Designing a Minibinder for a DUF2203 Family Protein

A positively charged arginine sits beside a patch of leucines on the target, a DUF2203 family protein from Planctomycetota bacterium. The site is mostly helical and mixes greasy and charged side chains.

The target sequence is: MSETVTSGPPIMKLDEVNARLPLLKRIGEDLLQVIDKKHLLIQQSHSAHANPDPQKSPTKLTLRGEFRQLEQQLDQLIAEITALGGTLIDLQTTTLEFLGEVDGNLAWFSWQAGEDCIRSWRPVDGEPGERLALPGFVLESSNQDVPVEDGEVVE

The 65-residue starting binder is: SWTEEQYRAEYEVLRRRAARAPPEEGVELLEAVFFASEAHEREYRRLLPEEYDRLSAEVYRRAAQ

Predicted starting complex, target first:
Amino acid sequence: MSETVTSGPPIMKLDEVNARLPLLKRIGEDLLQVIDKKHLLIQQSHSAHANPDPQKSPTKLTLRGEFRQLEQQLDQLIAEITALGGTLIDLQTTTLEFLGEVDGNLAWFSWQAGEDCIRSWRPVDGEPGERLALPGFVLESSNQDVPVEDGEVVE
Amino acid sequence: SWTEEQYRAEYEVLRRRAARAPPEEGVELLEAVFFASEAHEREYRRLLPEEYDRLSAEVYRRAAQ
């Protein structure tokens, strides 16, 4: 219900989201590291069970502690994303969304860690995970375009 | 528009991230976010004047290095 959205994410213009990209890129790098570390810990858990390495792998208790630390790190990153007006939609793809407007209609701007700029969006009622190219991005030339200067203007 | 609480939360993220960064990266980060637009800077100054002064001084201090 849109009336209850007063406690939801702020509506942001594309240039306001772009202004936060330097912070988002740092947070995105940390997200990718958390994901990589999680995968490593899972592999260490499987290896410790199957065959001990020369560095007898960490005990199961130690691994549980490292997983707990990763969850705490993730919680902090999610809080930072929220503070910047965003929402972490999918951890696996590191997809963030920012509520904005396209042609006067509510829309989600979408960004994935590792991307140089905001280049995707979906209608607010579109399928989660949908990623359409922003109009200005398509009008320039190819997917290597610079960020849209004010193509996605909202009032 | 953003509330004071929202700007304060953003300020704390910026402060922590800039403090962790090497000096030259910290300056780039502070300048990119702090001076992103006239409207963004104006709201920081209006809603969080002490934090604005602190960030501005930090930007100048690091830029002088």

That arginine is the target's Arg20, which Trp2, Glu10 and His40 of the binder meet. The binder's Val13, Leu14, Leu29 and Val33 gather around target Leu23, while its Arg17 and its own Arg20 form salt bridges with target Asp30.

Every structure and outcome here is computed, and nothing is measured in a lab. Mutations always refer to the binder. Each variant is built on and compared with the best design so far, and its mutations carry forward only if it comes out ahead.

1. What does A9V/A32L do to the starting design? It is predicted to diminish binding sharply. Binder position 9 still rests on target Ala83, and position 32 on Pro22. The larger side chains find no new partners, so one or both may simply crowd a close fit.

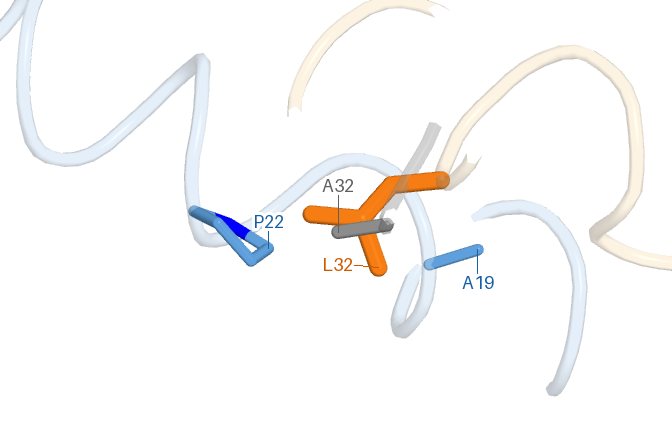
A32L is shown near target Ala19 and Pro22, with the old side chain gray, the new one orange and target residues blue. Each close-up shows one of several predicted models, with close polar atoms joined by dashes; some don't hold up in repeat predictions, and the text doesn't count them.

2. How does R17E/A36L fare? Predicted binding is greatly diminished. Arg17, in the binder's first helix, forms salt bridges with target Asp30 and Glu80. Glutamate pairs with target Arg26 instead, but loses Ile27 and brings negative charge close to those acids, a likely source of repulsion. Binder Leu36 keeps alanine's contact with target Ala19, and its share of the loss is unknown.

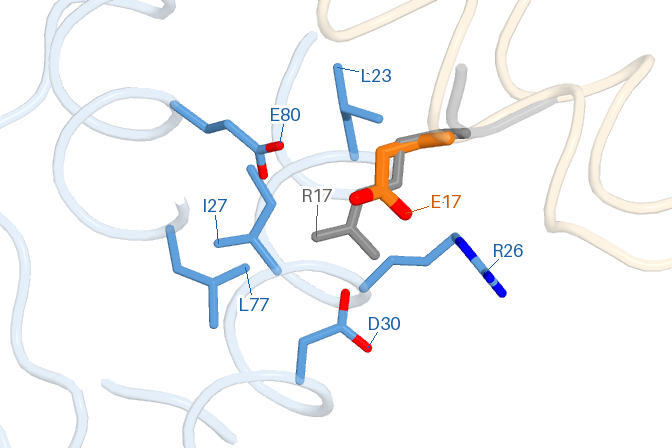
R17E is shown with target Arg26, Asp30 and Glu80.

3. What follows from E25K/H40F? The pair is predicted to diminish binding severely, and the binder has no reliable placement. Beforehand, its Glu25 pairs with target Arg26 and its His40 hydrogen-bonds to target Arg20. Lysine would oppose the arginine's charge and the phenylalanine ring cannot make that hydrogen bond, so either could contribute.

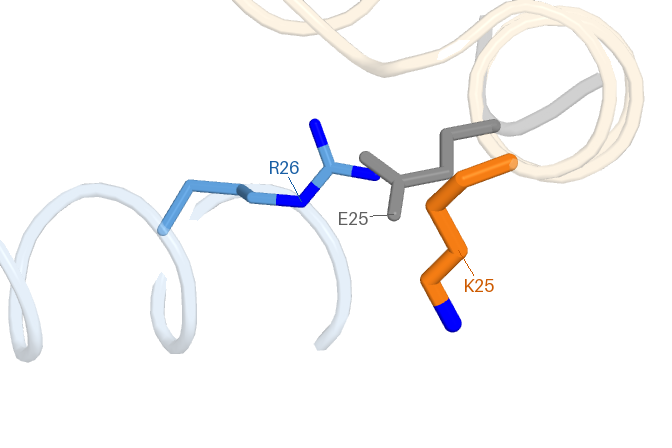
E25K is shown near target Arg26, with the variant overlaid on the earlier pose.

4. What is the effect of A9V/R20Y? Modelled binding is much diminished, and the docking becomes uncertain. Tyrosine cannot preserve the salt bridge from the binder's Arg20 to target Asp30. Valine again adds bulk facing target Ala83, but both variants carrying it include another mutation, so its own cost is unclear.

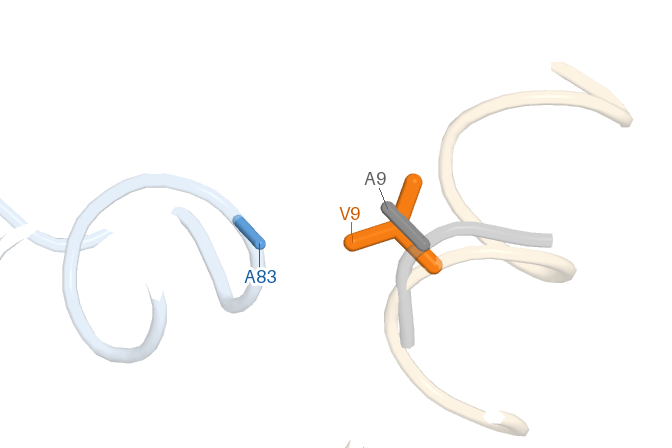
A9V is shown beside target Ala83.

5. Where does V13M/L14F lead? It is predicted to diminish binding. Binder position 13 trades target Leu23 for Ala83 while keeping Glu80, and Phe14 reaches Leu84 as well as Leu23. Meanwhile Ala32, Val33 and Ala36 in the binder's second helix lose their contacts, suggesting that extra bulk in the first helix pries the second away.

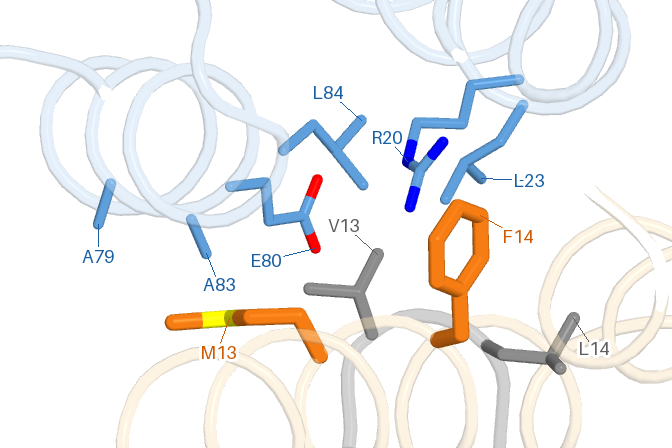
V13M and L14F are shown with target Leu23, Glu80, Ala83 and Leu84.

6. What about E5A/A64R? This variant is predicted to boost binding and becomes the best design so far. Neither position, in the binder's first and fourth helices, touches the target steadily before or after, so contacts do not explain the gain. A more positive overall charge or a steadier fold might.

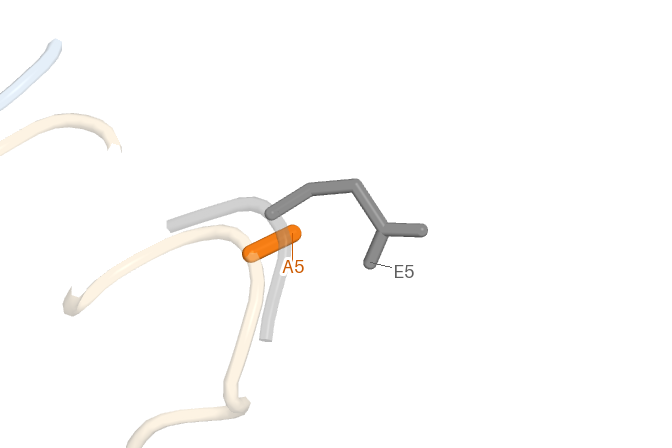
E5A is shown, with no target residue close enough to draw.

7. How does the design respond to V13Q/R17F? Computed binding is diminished heavily, with no dependable arrangement of the complex. Binder Val13 previously lies against target Glu80, and Arg17 pairs with Asp30 and Glu80. Phenylalanine offers those acids neither charge nor a hydrogen bond, and glutamine replaces a compact, greasy side chain with a longer, polar one. Either might unsettle the fit.

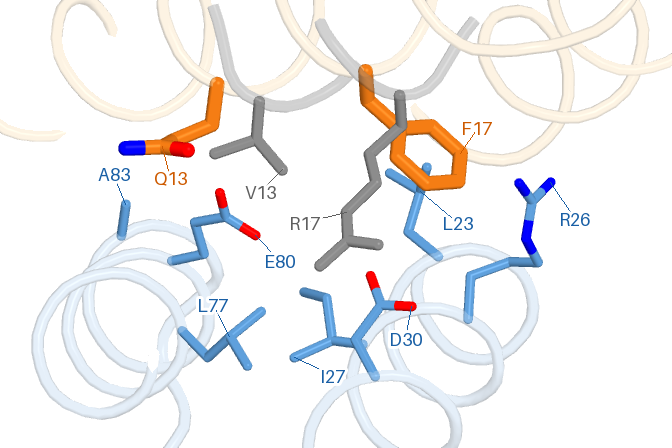
V13Q and R17F are shown with target Leu23, Ile27, Asp30 and Glu80.

8. What comes of E10M/A32V? The prediction is diminished binding. Methionine in the binder's first helix keeps glutamate's contact with target Leu84 but gives up the salt bridge to target Arg20. Binder Val32 touches target Ala19 and Pro22, where alanine has no steady contact in this design. The added packing may fail to repay the lost polar interaction, or may itself be too tight.

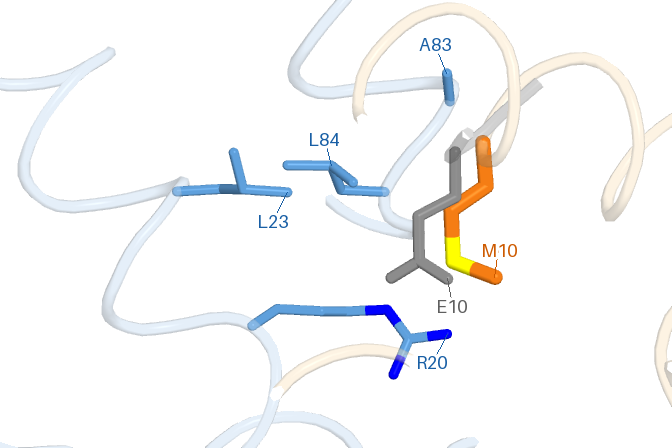
E10M is shown with target Arg20 and Leu84.

9. What happens with E10W/A36V? Binding is predicted to diminish steeply. Binder Trp10 stays on target Leu84 without pairing with target Arg20, and Val36 presses on target Ala19, which alanine only grazes. Losing a polar partner for the arginine and crowding the second helix are both plausible causes.

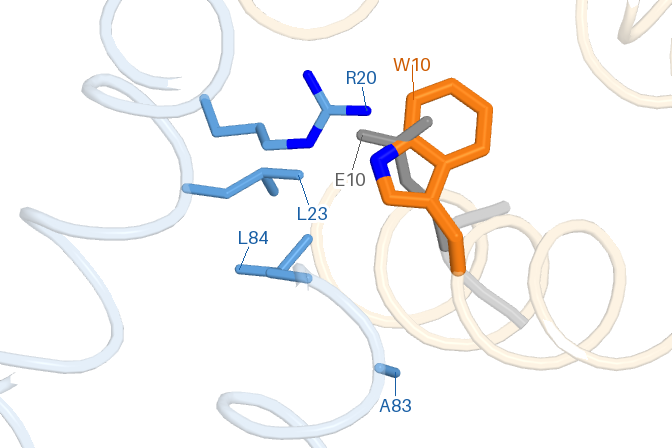
E10W is shown with target Arg20 and Leu84.

10. How does E10Q/E25G compare? It diminishes predicted binding. Binder Gln10 turns the salt bridge with target Arg20 into a hydrogen bond and slips off Leu84. Gly25 gives up a faint contact with target Arg26, and glycine's flexibility may also loosen the binder's second helix. This variant cannot separate the effects.

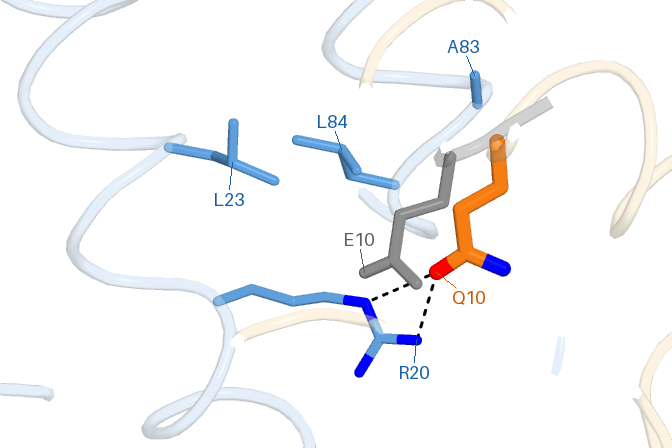
E10Q is shown with target Arg20 and Leu84.

11. What does L48F/Y52F bring? A boost in binding is predicted, and both mutations join E5A/A64R in the best design so far. Neither position, in a binder loop and the fourth helix, contacts the target steadily. Elsewhere, binder His40 now leans on target Arg20 without a hydrogen bond, Trp2 leaves target Pro10, and Arg17 leaves target Leu23. These shifts do not account for the gain, which might come from packing within the binder.

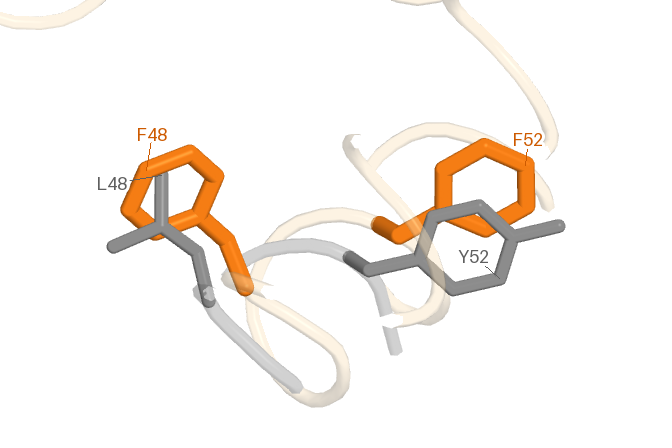
L48F and Y52F are shown, with no target residue near enough to draw.

12. What results from E10M/R17Y? The pair is predicted to diminish binding greatly. Binder Tyr17 adds contact with target Leu23, but offers Asp30 and Glu80 hydrogen bonds in place of salt bridges. Met10 only brushes target Arg20, Ala83 and Leu84. The binder's Trp2 and Val13 gain contacts while its second helix loses some, so broader packing seems a poor trade for the charge pairs.

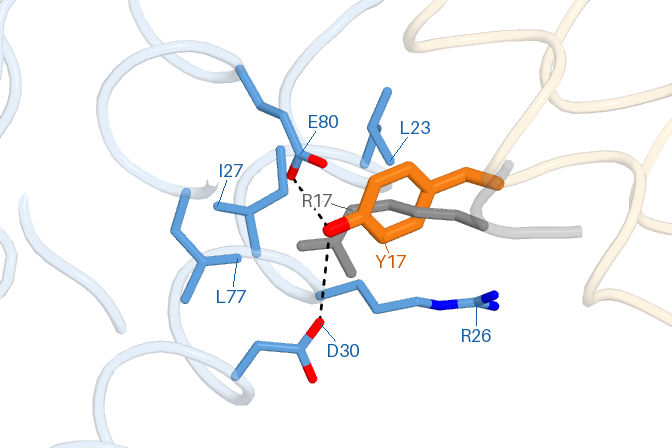
R17Y is shown with target Leu23, Asp30 and Glu80.

13. How does E10Q/H40Q turn out? Predicted binding is essentially unchanged, so the pair is not kept. Both binder glutamines hydrogen-bond to target Arg20, with Gln10 retaining target Leu84 and Gln40 reaching Glu16, although binder Trp2 shifts away from Arg20 and Leu84. Neutral polar partners can apparently satisfy this arginine. E25G may therefore matter in variant 10, unless Gln40 is compensating here.

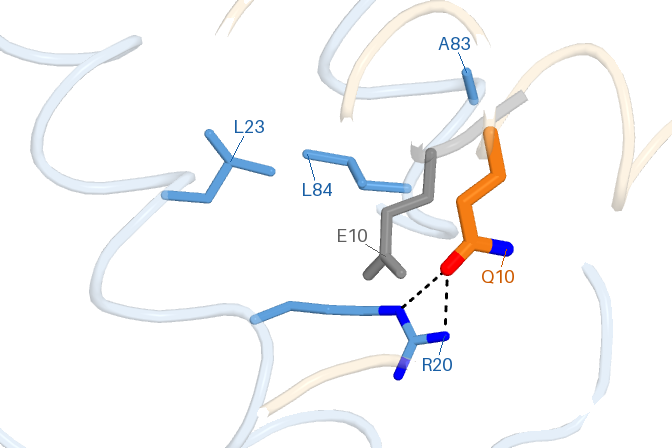
E10Q is shown near target Arg20, Leu23 and Leu84.

14. What does V13R/L29P do? It is predicted to diminish binding drastically, leaving the binder without a trustworthy position. Beforehand, its Val13 sits against target Leu23 and Glu80, and its Leu29 against Pro22, Leu23 and Arg26. Arginine may be too long and charged for the valine's place, while proline could disrupt the second helix.

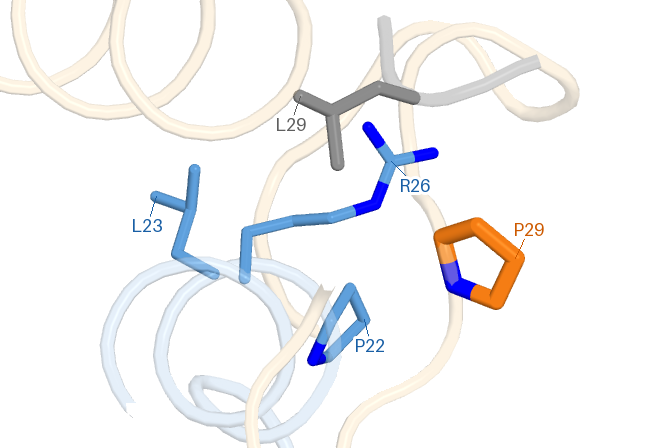
L29P is shown near target Pro22, Leu23 and Arg26, with the variant overlaid on the earlier pose.

15. And V13R/S37Y? Modelled binding is again sharply diminished, with no convincing docking. Ser37, in a binder loop, only skims target Ala19, and tyrosine may not fit there. V13R now appears in two such outcomes, suggesting, without proving, that position 13 suits arginine poorly despite target Glu80 nearby.

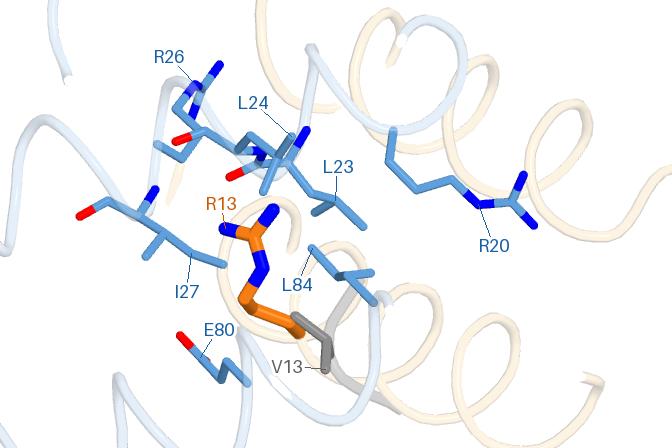
V13R is shown near target Leu23 and Glu80, with the variant overlaid on the earlier pose.

16. What is the outcome of P23K/F52R? Binding is predicted to stay about level, and neither mutation carries forward. These positions, in the binder's second and fourth helices, make no steady target contact either way. The result hints that Phe52 is dispensable and that added positive charge is not automatically helpful.

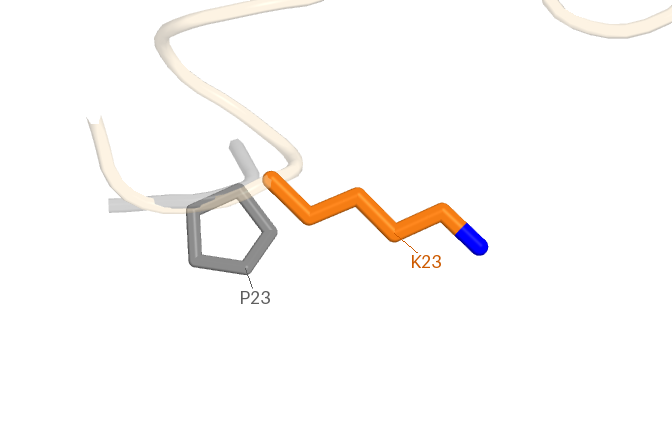
P23K is shown, with no target residue close enough to draw.

17. How does A21V/E25V perform? A large drop in binding is predicted. Val21, in the loop after the binder's first helix, firms up alanine's light contact with target Arg26, while position 25 still just grazes it. Binder Leu29 loses that arginine, and Arg17 regains target Leu23. Such small shifts hardly explain the drop, though branched valines could strain the turn.

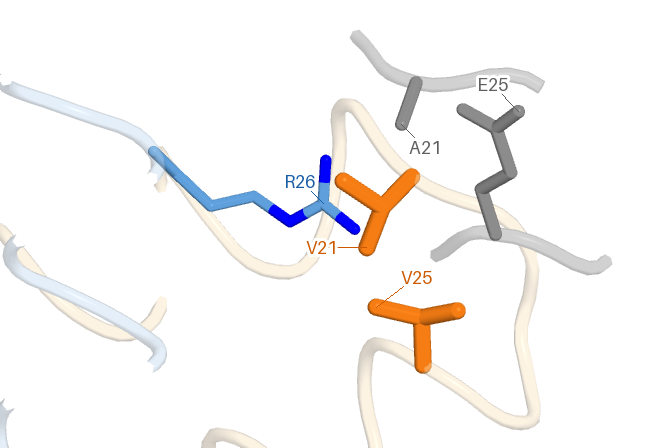
A21V and E25V are shown beside target Arg26.

18. What changes with W2Y/R17Q? This variant is predicted to diminish binding. Tyr2, in the binder's opening loop, keeps target Met12 and Arg20, hydrogen-bonds to that arginine, and swaps packing on Leu84 for a hydrogen bond to its backbone. Binder Gln17 moves from target Arg26 and Ile27 to Leu23 and hydrogen-bonds to Asp30 and Glu80. As with tyrosine at 17, neutral bonds may not make up for salt bridges.

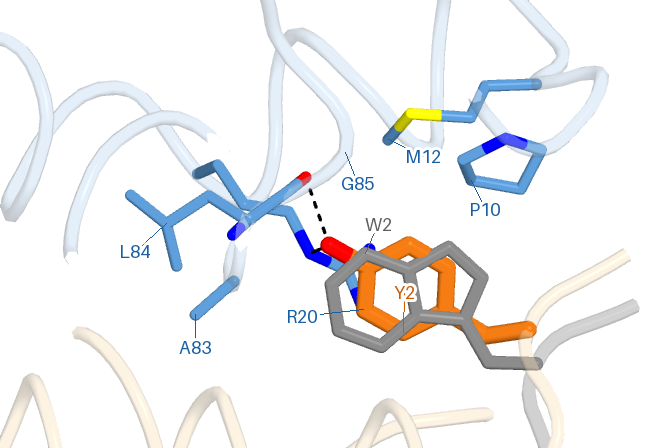
W2Y is shown with target Met12, Arg20 and Leu84.

19. What effect does A21V/A32V have? Computed binding is strongly diminished. Binder Val21 only brushes target Arg26, as alanine does, and Val32 loses target Pro22 for a faint touch on Ala19. Among other shifts, binder Val33 leaves target Leu23 and Trp2 leaves Leu84. The added bulk may displace the second helix, though neither mutation is tested alone.

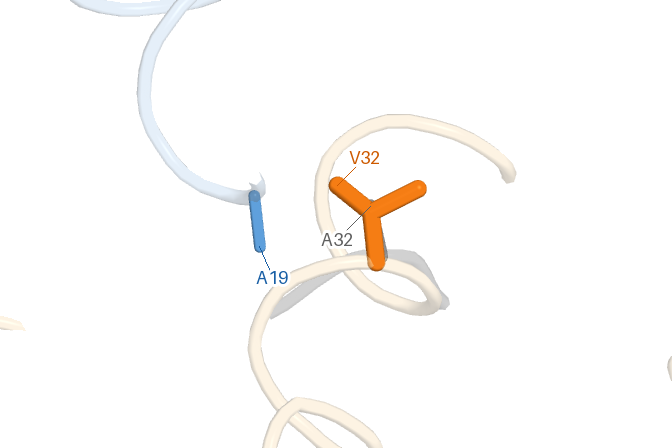
A32V is shown near target Ala19, with the old binder overlaid on the new pose.

The best design overall is variant 11, carrying E5A/L48F/Y52F/A64R. It is predicted to bind far better than the start, with a confidently modelled interface, although none of its mutations steadily touches the target.

Its sequence is: SWTEAQYRAEYEVLRRRAARAPPEEGVELLEAVFFASEAHEREYRRLFPEEFDRLSAEVYRRARQ

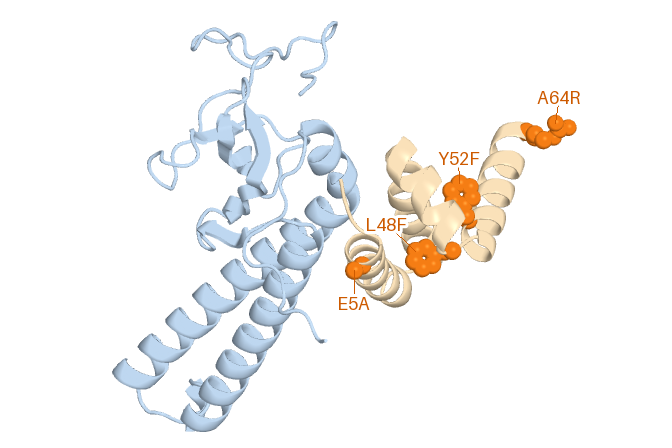
The final complex shows the target in pale blue, the binder in pale orange and the side chains that differ from the start as orange spheres.

What does this target want from a binder? Mutations come in pairs, so single positions are judged by inference. The predictions favor positive charge facing target Asp30 and Glu80: the binder's Arg17 serves both, and its Arg20 also pairs with Asp30. Around target Arg20, they favor polar partners at binder positions 10 and 40, either glutamate with histidine or two glutamines, alongside Trp2 against target Met12 and Leu84. Target Leu23 is best covered by modest hydrophobic side chains, the binder's Val13, Leu14, Leu29 and Val33.

The predictions also favor small alanines at binder positions 9, 21, 32 and 36, facing target Ala83, Arg26, Pro22 and Ala19 respectively. They argue against enlarging those residues or Val13, removing the charge at 17, making position 10 hydrophobic, replacing Glu25, or putting proline at 29. The predicted gains come from leaving the contact residues intact and adjusting the binder away from the interface.